# Antibody mutations against a BamA POTRA domain

The target is a POTRA domain of outer membrane protein assembly factor BamA from Neisseria meningitidis serogroup B.

Target sequence: FRWGKVSIEGDTNEVPKAELEKLLTMKPGKWYERQQMTAVLGEIQNRMGSAGYAYSEISVQPLPNAETKTVDFVLHIEPG

Starting antibody Fv, numbered sequentially along each chain: VH: QVQLVQSGAEVKKPGASVKVSCKASGYSLTKHTMHWVRQAPGQGLEWIGKISRGNDFTHFNQKFEDRATLTVDRSTSTVYMELSSLRSEDTAVYYCAKLGGGHDDYWGQGTTVTVSS VL: DIQMTQSPSSLSASVGDRVTITCRTSGNIYGYLAWYQQKPGKAPKLLIYNANNLADAVPSRFSGSGSGTDYTLTISSLQPEDFATYYCQHGLYSPRTFGGGTKVEIK

Computed backbone of the complex, before any changes:
Amino acid sequence: FRWGKVSIEGDTNEVPKAELEKLLTMKPGKWYERQQMTAVLGEIQNRMGSAGYAYSEISVQPLPNAETKTVDFVLHIEPG
Amino acid sequence: QVQLVQSGAEVKKPGASVKVSCKASGYSLTKHTMHWVRQAPGQGLEWIGKISRGNDFTHFNQKFEDRATLTVDRSTSTVYMELSSLRSEDTAVYYCAKLGGGHDDYWGQGTTVTVSS
Amino acid sequence: DIQMTQSPSSLSASVGDRVTITCRTSGNIYGYLAWYQQKPGKAPKLLIYNANNLADAVPSRFSGSGSGTDYTLTISSLQPEDFATYYCQHGLYSPRTFGGGTKVEIK
Repeated sequence: FRWGKVSIEGDTNEVPKAELEKLLTMKPGKWYERQQMTAVLGEIQNRMGSAGYAYSEISVQPLPNAETKTVDFVLHIEPG
Repeated sequence: QVQLVQSGAEVKKPGASVKVSCKASGYSLTKHTMHWVRQAPGQGLEWIGKISRGNDFTHFNQKFEDRATLTVDRSTSTVYMELSSLRSEDTAVYYCAKLGGGHDDYWGQGTTVTVSS
Repeated sequence: DIQMTQSPSSLSASVGDRVTITCRTSGNIYGYLAWYQQKPGKAPKLLIYNANNLADAVPSRFSGSGSGTDYTLTISSLQPEDFATYYCQHGLYSPRTFGGGTKVEIK
């Protein structure tokens, strides 16, 4: 399947969501790759870690769209 | 200190539901996350799901999405895990847990659920 | 989801032995791996977080290493209380997954 929209939800405390959104390198319409998702999740965990959250709670929720044959993802982030 | 105290053992028949409680002290369920993990006899650990920020967010292992429910009662600081349409393979010890990404975690004592005809 | 493959599934060892357990992941988890110890009838206990950090009150004979998709738990000198089952778990994101476990038995 291809990437849909990737969005960030949750309370990221003093780390602005806009800063985390810049780490979302996946482009809508390109083929999904697990390695790209895990790299982005690694970068988010690293950014949260630099703010003092050694381990954040991240949930990856896929939202398939059969009409466009894409999958949106919601990343729910909570500092640990 | 965080303490997680779970409800007692349950014996159920196939097709029934079970509701396991986990009372948290020293830990805010309205701000944080509680995980649920099970272990069938002689088997490994299996992540069931989590509930975050009270009842604001739940996420389940796909295997359990249509049978599992997590809720928080804020007044008693208690998380409830309900599993419906029970099968014999649901026989397991069920744990609630604060899974830390840091230097500690906390686990409830476990609740044995036995599903037999 | 990330699959976790632990090896060996069991091993026999003597007090004083060096024990090594491996965990391989189906994708890069960037060091967000934990190791747990579990004794019969007890809840799991955290030993190692983020691949190589000791959890509170864990003896220094335990150590973790690895990166990417390959991770290792080492017990430098096995003690009588270390006979248990050990699990790896990835913590990069939810859904979380555990390895199948490694049972360490007395020889």

Every structure and every effect on binding described here comes from computation, with no experiment behind it.

## The light chain at the helix and strand edge

What happens with light-chain Y32W, in CDR-L1? Predicted affinity is much lower than for the starting design. The tyrosine rests against target Q45 and Y55, whereas tryptophan keeps Q45 and trades Y55 for I58. Light-chain G91 also loses its backbone hydrogen bond to target Y55. New heavy-chain bonds to target H76 and E78 do not compensate, and the larger ring probably disturbs the fit around Y55.

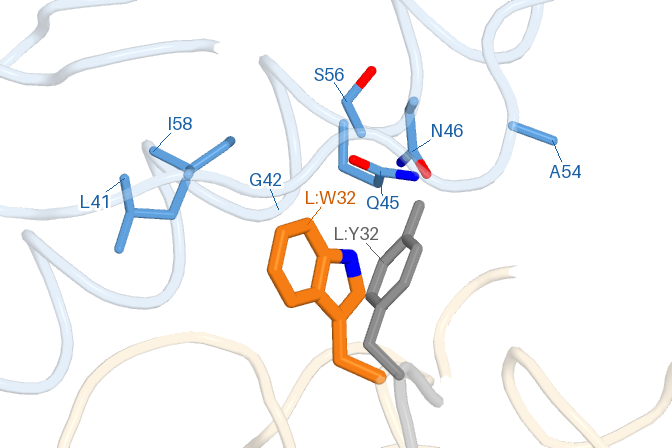
Light-chain Y32W near target Q45 and I58, with the old side chain gray, the new one orange and target residues blue. In every panel, a dashed line is a polar contact in that particular model; the text counts only contacts that most of the models share.

Does a subtler mutation, light-chain L92I in CDR-L3, help or hurt? It is predicted to impair binding severely. Leucine lies against T38 and L41 on the target helix, and its backbone hydrogen-bonds to target Q45. With isoleucine, the complex cannot be modelled reliably. The two residues are equally large, but isoleucine branches closer to the backbone, so shape may matter as much as hydrophobicity.

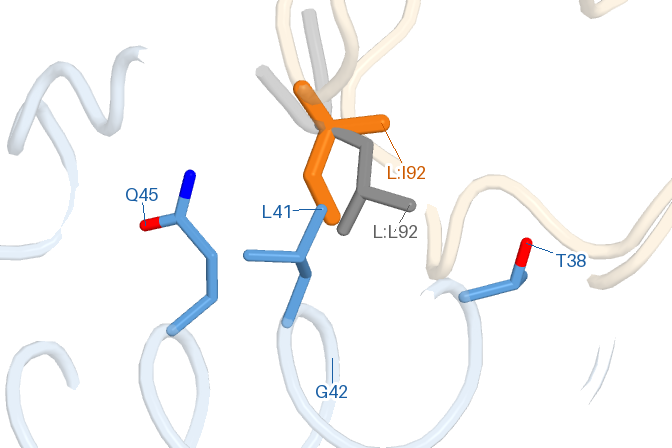
Light-chain L92I beside target T38, L41 and Q45.

What about light-chain S94G, further along that loop? This candidate is expected to be a far weaker binder. The serine sits against target S59 and pairs backbone to backbone with target I58 and V60, like an added strand. Glycine could in principle make those bonds, yet no dependable binding arrangement emerges. Its flexibility may make the strand-like shape harder to hold.

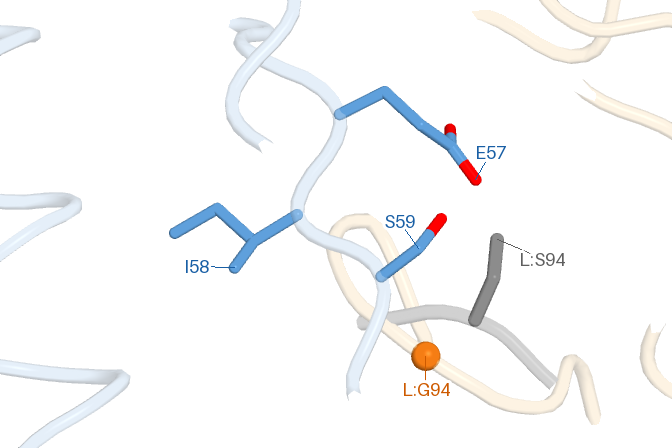
Light-chain S94G alongside target E57, I58 and S59.

## Both chains along the target's strands

How do heavy-chain G101W, in CDR-H3, and light-chain R96I, in CDR-L3, fare together? They come out far behind the starting design in the prediction. The glycine only grazes target Y55, while the arginine packs against and hydrogen-bonds to Y55 and forms a salt bridge with target E57. The candidate's placement is uncertain. Isoleucine cannot supply the charge and tryptophan may crowd the site, so either could be responsible.

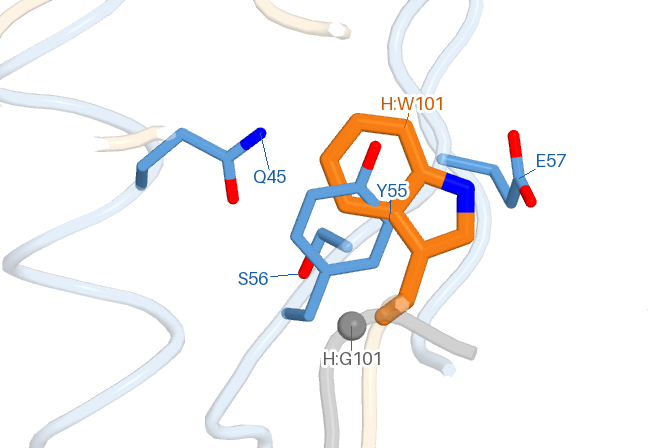
Heavy-chain G101W near target Y55, S56 and E57, overlaid on the earlier design's pose.

What follows from heavy-chain H32N and F57D, in CDR-H1 and CDR-H2? Predicted affinity drops sharply. The histidine hardly reaches target E78, but the phenylalanine covers target S59, Q61 and H76. No trustworthy complex is found for the pair. Replacing that broad ring with a small acid, near an already acidic surface, is the likelier cause, although neither mutation is tested alone.

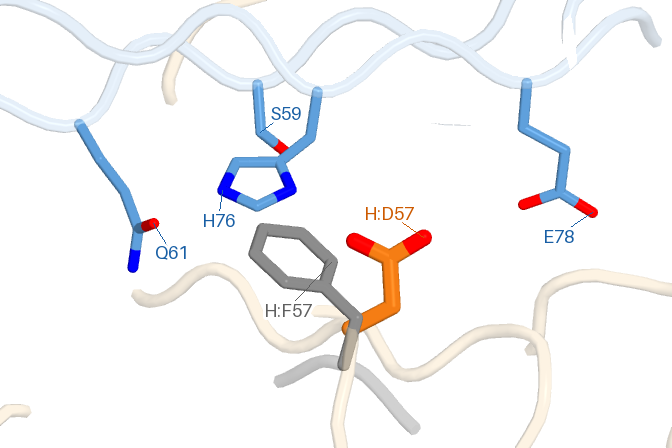
Heavy-chain F57D by target S59, Q61, H76 and E78, superimposed on the earlier design's pose.

Back in CDR-L3, what does light-chain S94N do? It is predicted to impair binding greatly. Serine's pairing with target I58 and V60 gives way to a complex too uncertain to interpret. Asparagine is polar too, but it is longer and less inclined to form strands, which may suit this close approach poorly.

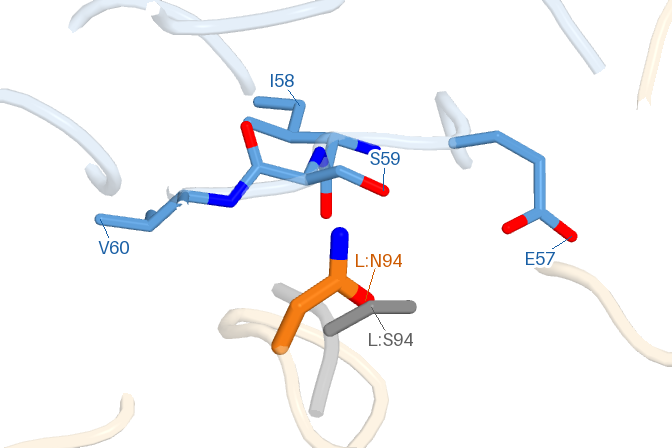
Light-chain S94N near target E57 through V60, laid onto the earlier design's pose.

Where do heavy-chain H35K, in CDR-H1, and light-chain Y30T, in CDR-L1, leave the design? It is expected to be a weaker binder. The lysine turns histidine's hydrogen bond with target E57 into a salt bridge. However, tyrosine's cover of target T38, A39 and G42 shrinks to a glancing touch on G42, and other contacts rearrange. Small helix residues leave a surface well suited to a flat ring, and losing that cover may outweigh the new charge pair.

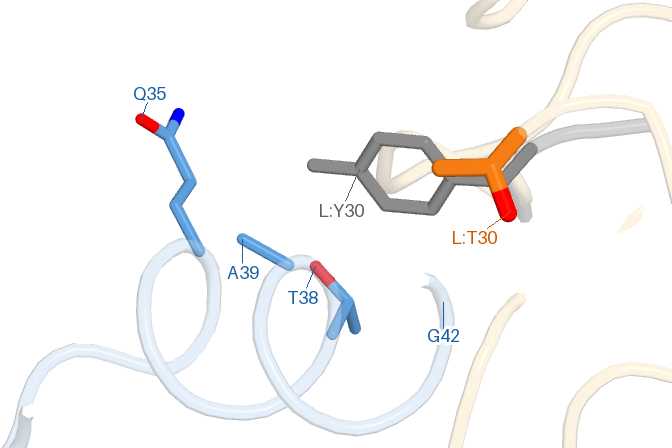
Light-chain Y30T facing target T38, A39 and G42.

And heavy-chain S52F, in CDR-H2, with light-chain Y93F, in CDR-L3? Predicted affinity is far lower. The heavy-chain mutation exchanges a hydrogen bond to target E78 for packing against S59, H76 and E78. The light-chain ring keeps target L41 but leaves I58 and V60 for T38. The antibody shifts, and heavy-chain R53 loses its salt bridge to target E78. Added bulk may displace the antibody, though the missing tyrosine hydroxyl could also matter.

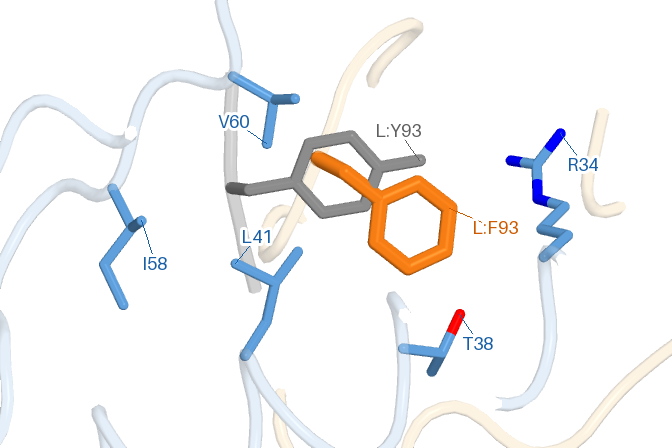
Light-chain Y93F among target T38, L41, I58 and V60.

## CDR-H3 and the surrounding loops

What is the effect of heavy-chain L99E, in CDR-H3? It comes out far behind in the prediction, so the starting design remains the best design so far. Leucine has only marginal contact with target Y55 and E57, yet with glutamate the binding arrangement becomes uncertain. Repulsion from target E57 is one possible reason, and loss of hydrophobic support for the loop is another.

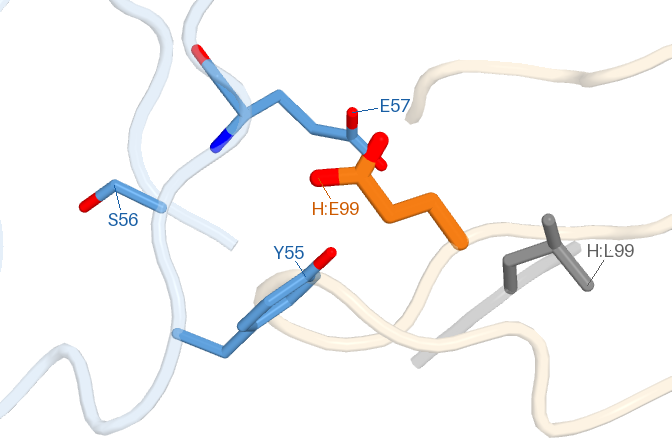
Heavy-chain L99E near target Y55 and E57, overlaid on the earlier design's pose.

How about heavy-chain G100E together with light-chain L92Y? This candidate is expected to be a much weaker binder. The glycine merely brushes target Y55, whereas the leucine fits against target T38 and L41. No reliable complex is available to inspect. Since isoleucine alone is poorly tolerated at light-chain position 92, a bulky tyrosine there is suspect, but the glutamate may contribute.

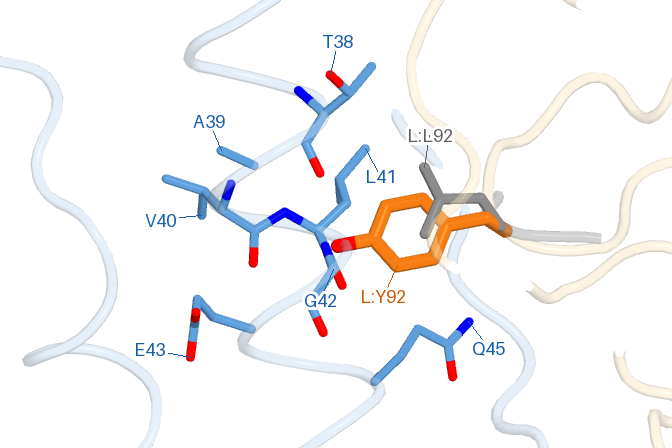
Light-chain L92Y by target T38, L41, G42 and Q45, placed on the earlier design's pose.

What do heavy-chain G100K and G101K bring? They are predicted to improve binding, and both are carried forward in the new best design so far. Each glycine only skims target Y55. K100 finds no lasting partner, but K101 lies against target Y55 and hydrogen-bonds to target Q45 and the backbone of S56. Lysine's long stem and terminal amine suit that mix of ring and polar groups, so K101 plausibly supplies the gain, although it is not isolated. Meanwhile, heavy-chain R53 and light-chain N50 and G91 lose polar contacts with the target.

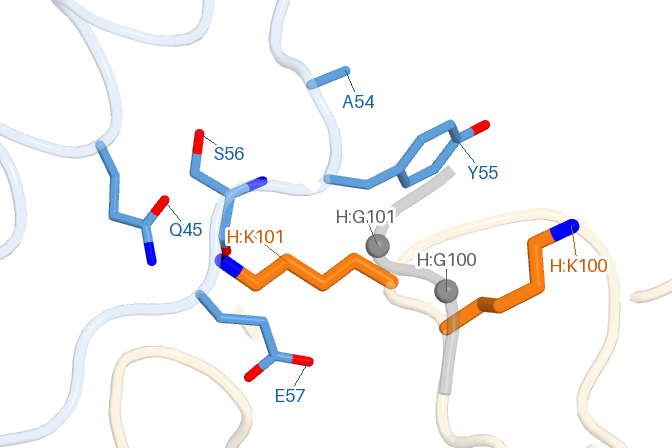
Heavy-chain G100K and G101K near target Q45, Y55 and S56.

On that background, how do heavy-chain S52R and light-chain R96K perform? Predicted affinity is much lower than for the best design so far. The new arginine replaces a hydrogen bond to target E78 with packing and a salt bridge, and the lysine preserves the salt bridge to target E57. Yet heavy-chain F57 and H59 both lose their packing against target Q61. As with phenylalanine, a large residue at heavy-chain position 52 may unsettle its neighbours, though both candidates carry a second mutation.

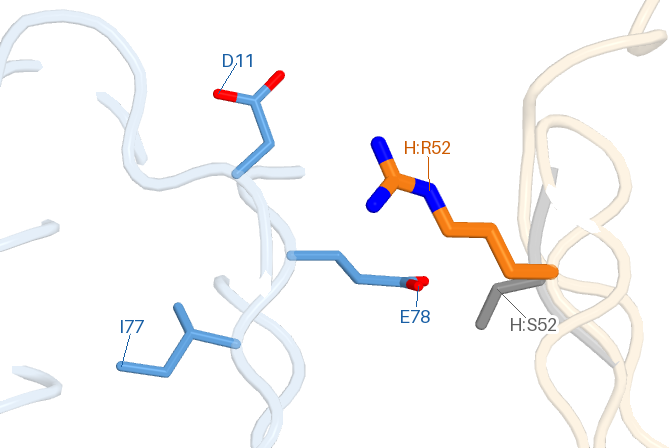
Heavy-chain S52R beside target I77 and E78.

What comes of heavy-chain K101V with light-chain S94A? The pair is predicted to impair binding markedly. Valine still touches target Y55 but cannot make lysine's hydrogen bonds to target Q45 and S56. Alanine retains serine's backbone pairing with target I58 and V60 and its packing on S59. The visible losses therefore point toward the valine, without clearing the alanine, and a new salt bridge from heavy-chain K50 to target E78 does not offset them.

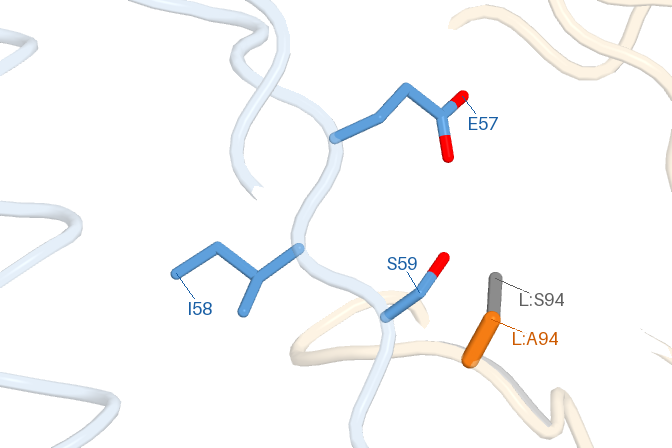
Light-chain S94A next to target E57, I58 and S59.

Do heavy-chain K101R and light-chain Y93R raise or lower predicted affinity? They lower it steeply. Beforehand, the lysine reaches target Q45, Y55 and S56, and the tyrosine nestles against target L41, I58 and V60. Afterwards, no placement is convincing. A charge on that hydrophobic patch is likely to be costly, and arginine's broader tip may also fit poorly in place of lysine.

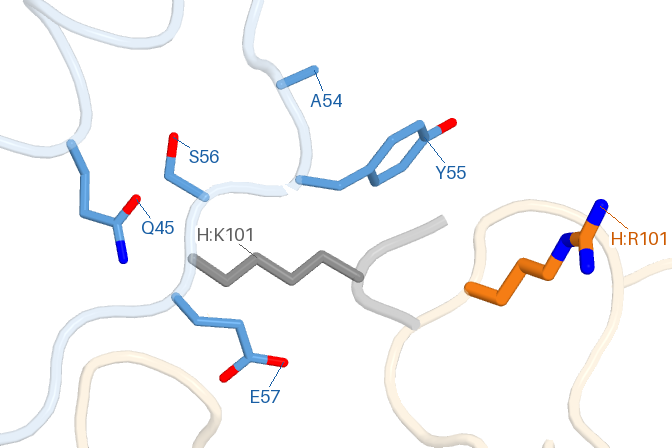
Heavy-chain K101R near target Q45, Y55 and S56, superimposed on the earlier design's pose.

## From the helix across to the sheet

What does light-chain G27A do in CDR-L1? It comes out ahead in the prediction and joins the two lysines in the best design so far. Glycine scarcely meets target R34, whereas alanine packs against it, and neighbouring light-chain N28 gains a backbone hydrogen bond to target Q35. This single mutation isolates the effect of a methyl group, which probably fills a small gap and steadies the loop.

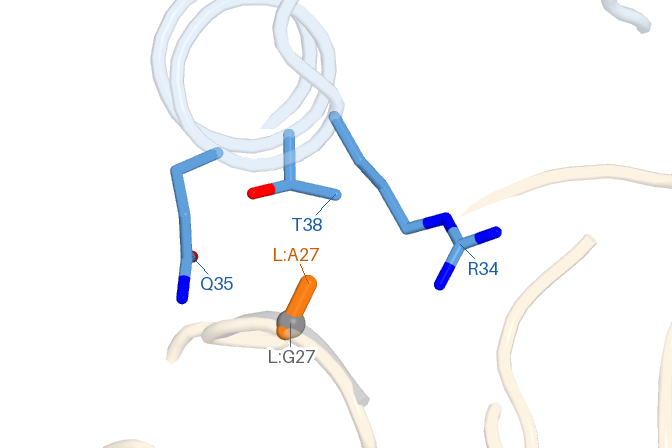
Light-chain G27A beside target R34, Q35 and T38.

What happens when heavy-chain K100D accompanies light-chain S94T? Predicted affinity is higher, and both mutations enter the best design so far. Threonine preserves the backbone pairing with target I58 and V60, packs against target E57 and hydrogen-bonds to S59. Its compact, branched shape favors strands, which may explain why it is accepted where glycine and asparagine are not. The aspartate, replacing an unengaged lysine, just grazes target Y55, but credit cannot be divided. The gain comes even though heavy-chain T33 and H35 lose hydrogen bonds to target E78 and E57, respectively, and heavy-chain K101 stops packing on target Y55.

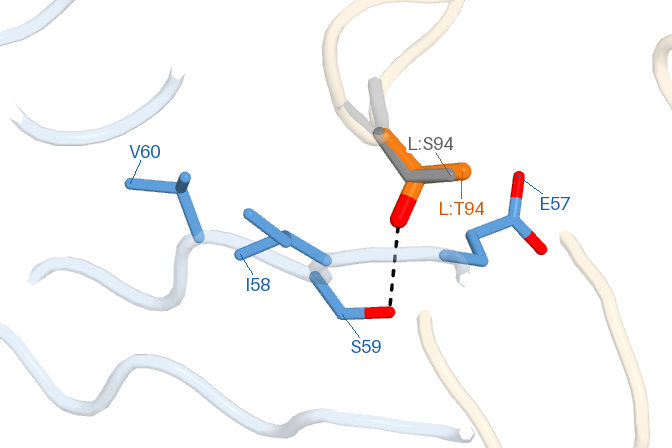
Light-chain S94T along target E57, I58, S59 and V60.

How does light-chain Y49L, in the framework, fare alongside light-chain Y93A? The candidate is expected to be a weaker binder than the best design so far. Neither residue at position 49 has a persistent target contact. At position 93, alanine keeps target I58 but cannot reach L41 or V60. Uncovering this hydrophobic patch probably accounts for the decline, though an indirect framework effect is possible.

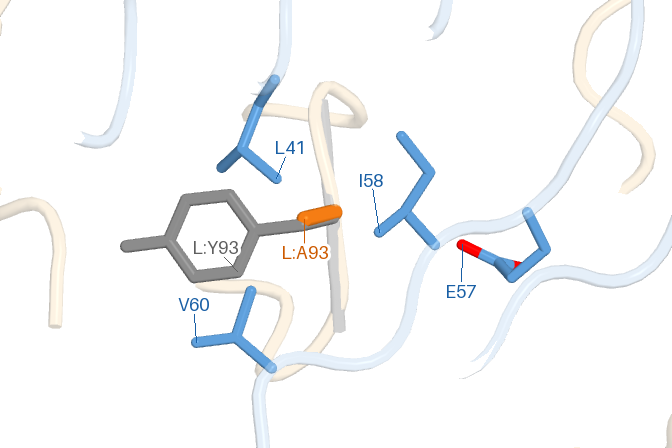
Light-chain Y93A facing target L41, I58 and V60.

And what of heavy-chain F57H with heavy-chain G102L, in CDR-H3? They come out far behind in the prediction. The phenylalanine spans target S59, Q61 and H76, while the glycine only brushes target Y55. The mutated antibody cannot be positioned with confidence. Histidine, like aspartate, may be too small and polar to replace that ring, or leucine may distort CDR-H3.

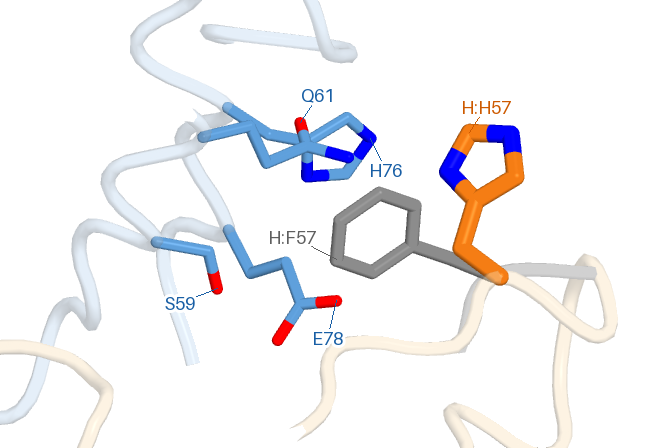
Heavy-chain F57H near target S59, Q61 and H76, laid onto the earlier design's pose.

## What this target wants from a binder

The best design overall carries heavy-chain G100D and G101K with light-chain G27A and S94T. It is expected to be a much stronger binder than the starting design, and its interface is modelled with confidence.

Final sequence: VH: QVQLVQSGAEVKKPGASVKVSCKASGYSLTKHTMHWVRQAPGQGLEWIGKISRGNDFTHFNQKFEDRATLTVDRSTSTVYMELSSLRSEDTAVYYCAKLDKGHDDYWGQGTTVTVSS VL: DIQMTQSPSSLSASVGDRVTITCRTSANIYGYLAWYQQKPGKAPKLLIYNANNLADAVPSRFSGSGSGTDYTLTISSLQPEDFATYYCQHGLYTPRTFGGGTKVEIK

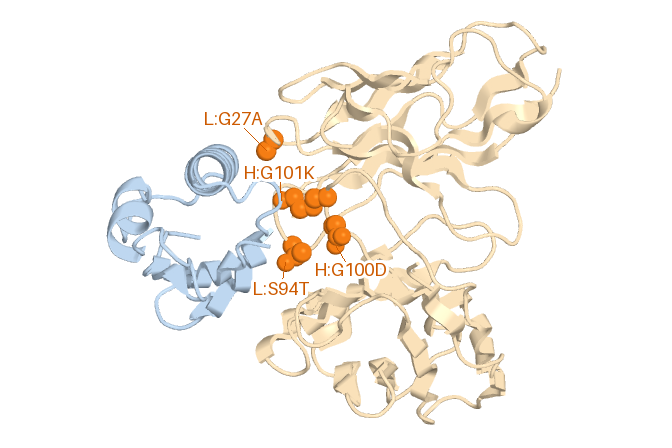
The final complex, with the target pale blue, the binder pale orange and side chains that differ from the start as orange spheres.

Along the target helix, the predictions favor close-fitting light-chain side chains: a small alanine at 27 against target R34, tyrosines at 30 and 32, and leucine at 92 against target T38 and L41. Light-chain Y93 covers the hydrophobic patch of target L41, I58 and V60. At the strand edge, they favor a small hydroxyl-bearing residue at light-chain 94, threonine in the best design, with its backbone paired to target I58 and V60.

Across the sheet, they favor positive charges at heavy-chain K50 and light-chain R96 facing target E57, with K50 also reaching target E78. Heavy-chain S52 offers a small hydrogen-bonding partner for target E78, heavy-chain F57 and H59 cover target S59 and Q61, and heavy-chain K101 reaches the backbone of target S56.

The clearest things to avoid, each predicted to impair binding on its own, are tryptophan at light-chain 32, isoleucine at light-chain 92, glycine or asparagine at light-chain 94, and glutamate at heavy-chain 99. Paired mutations argue more tentatively against bulk at heavy-chain 52 and against replacing heavy-chain F57 or light-chain Y30 and Y93. In these predictions, an added salt bridge is no guarantee of better binding when packing is lost nearby.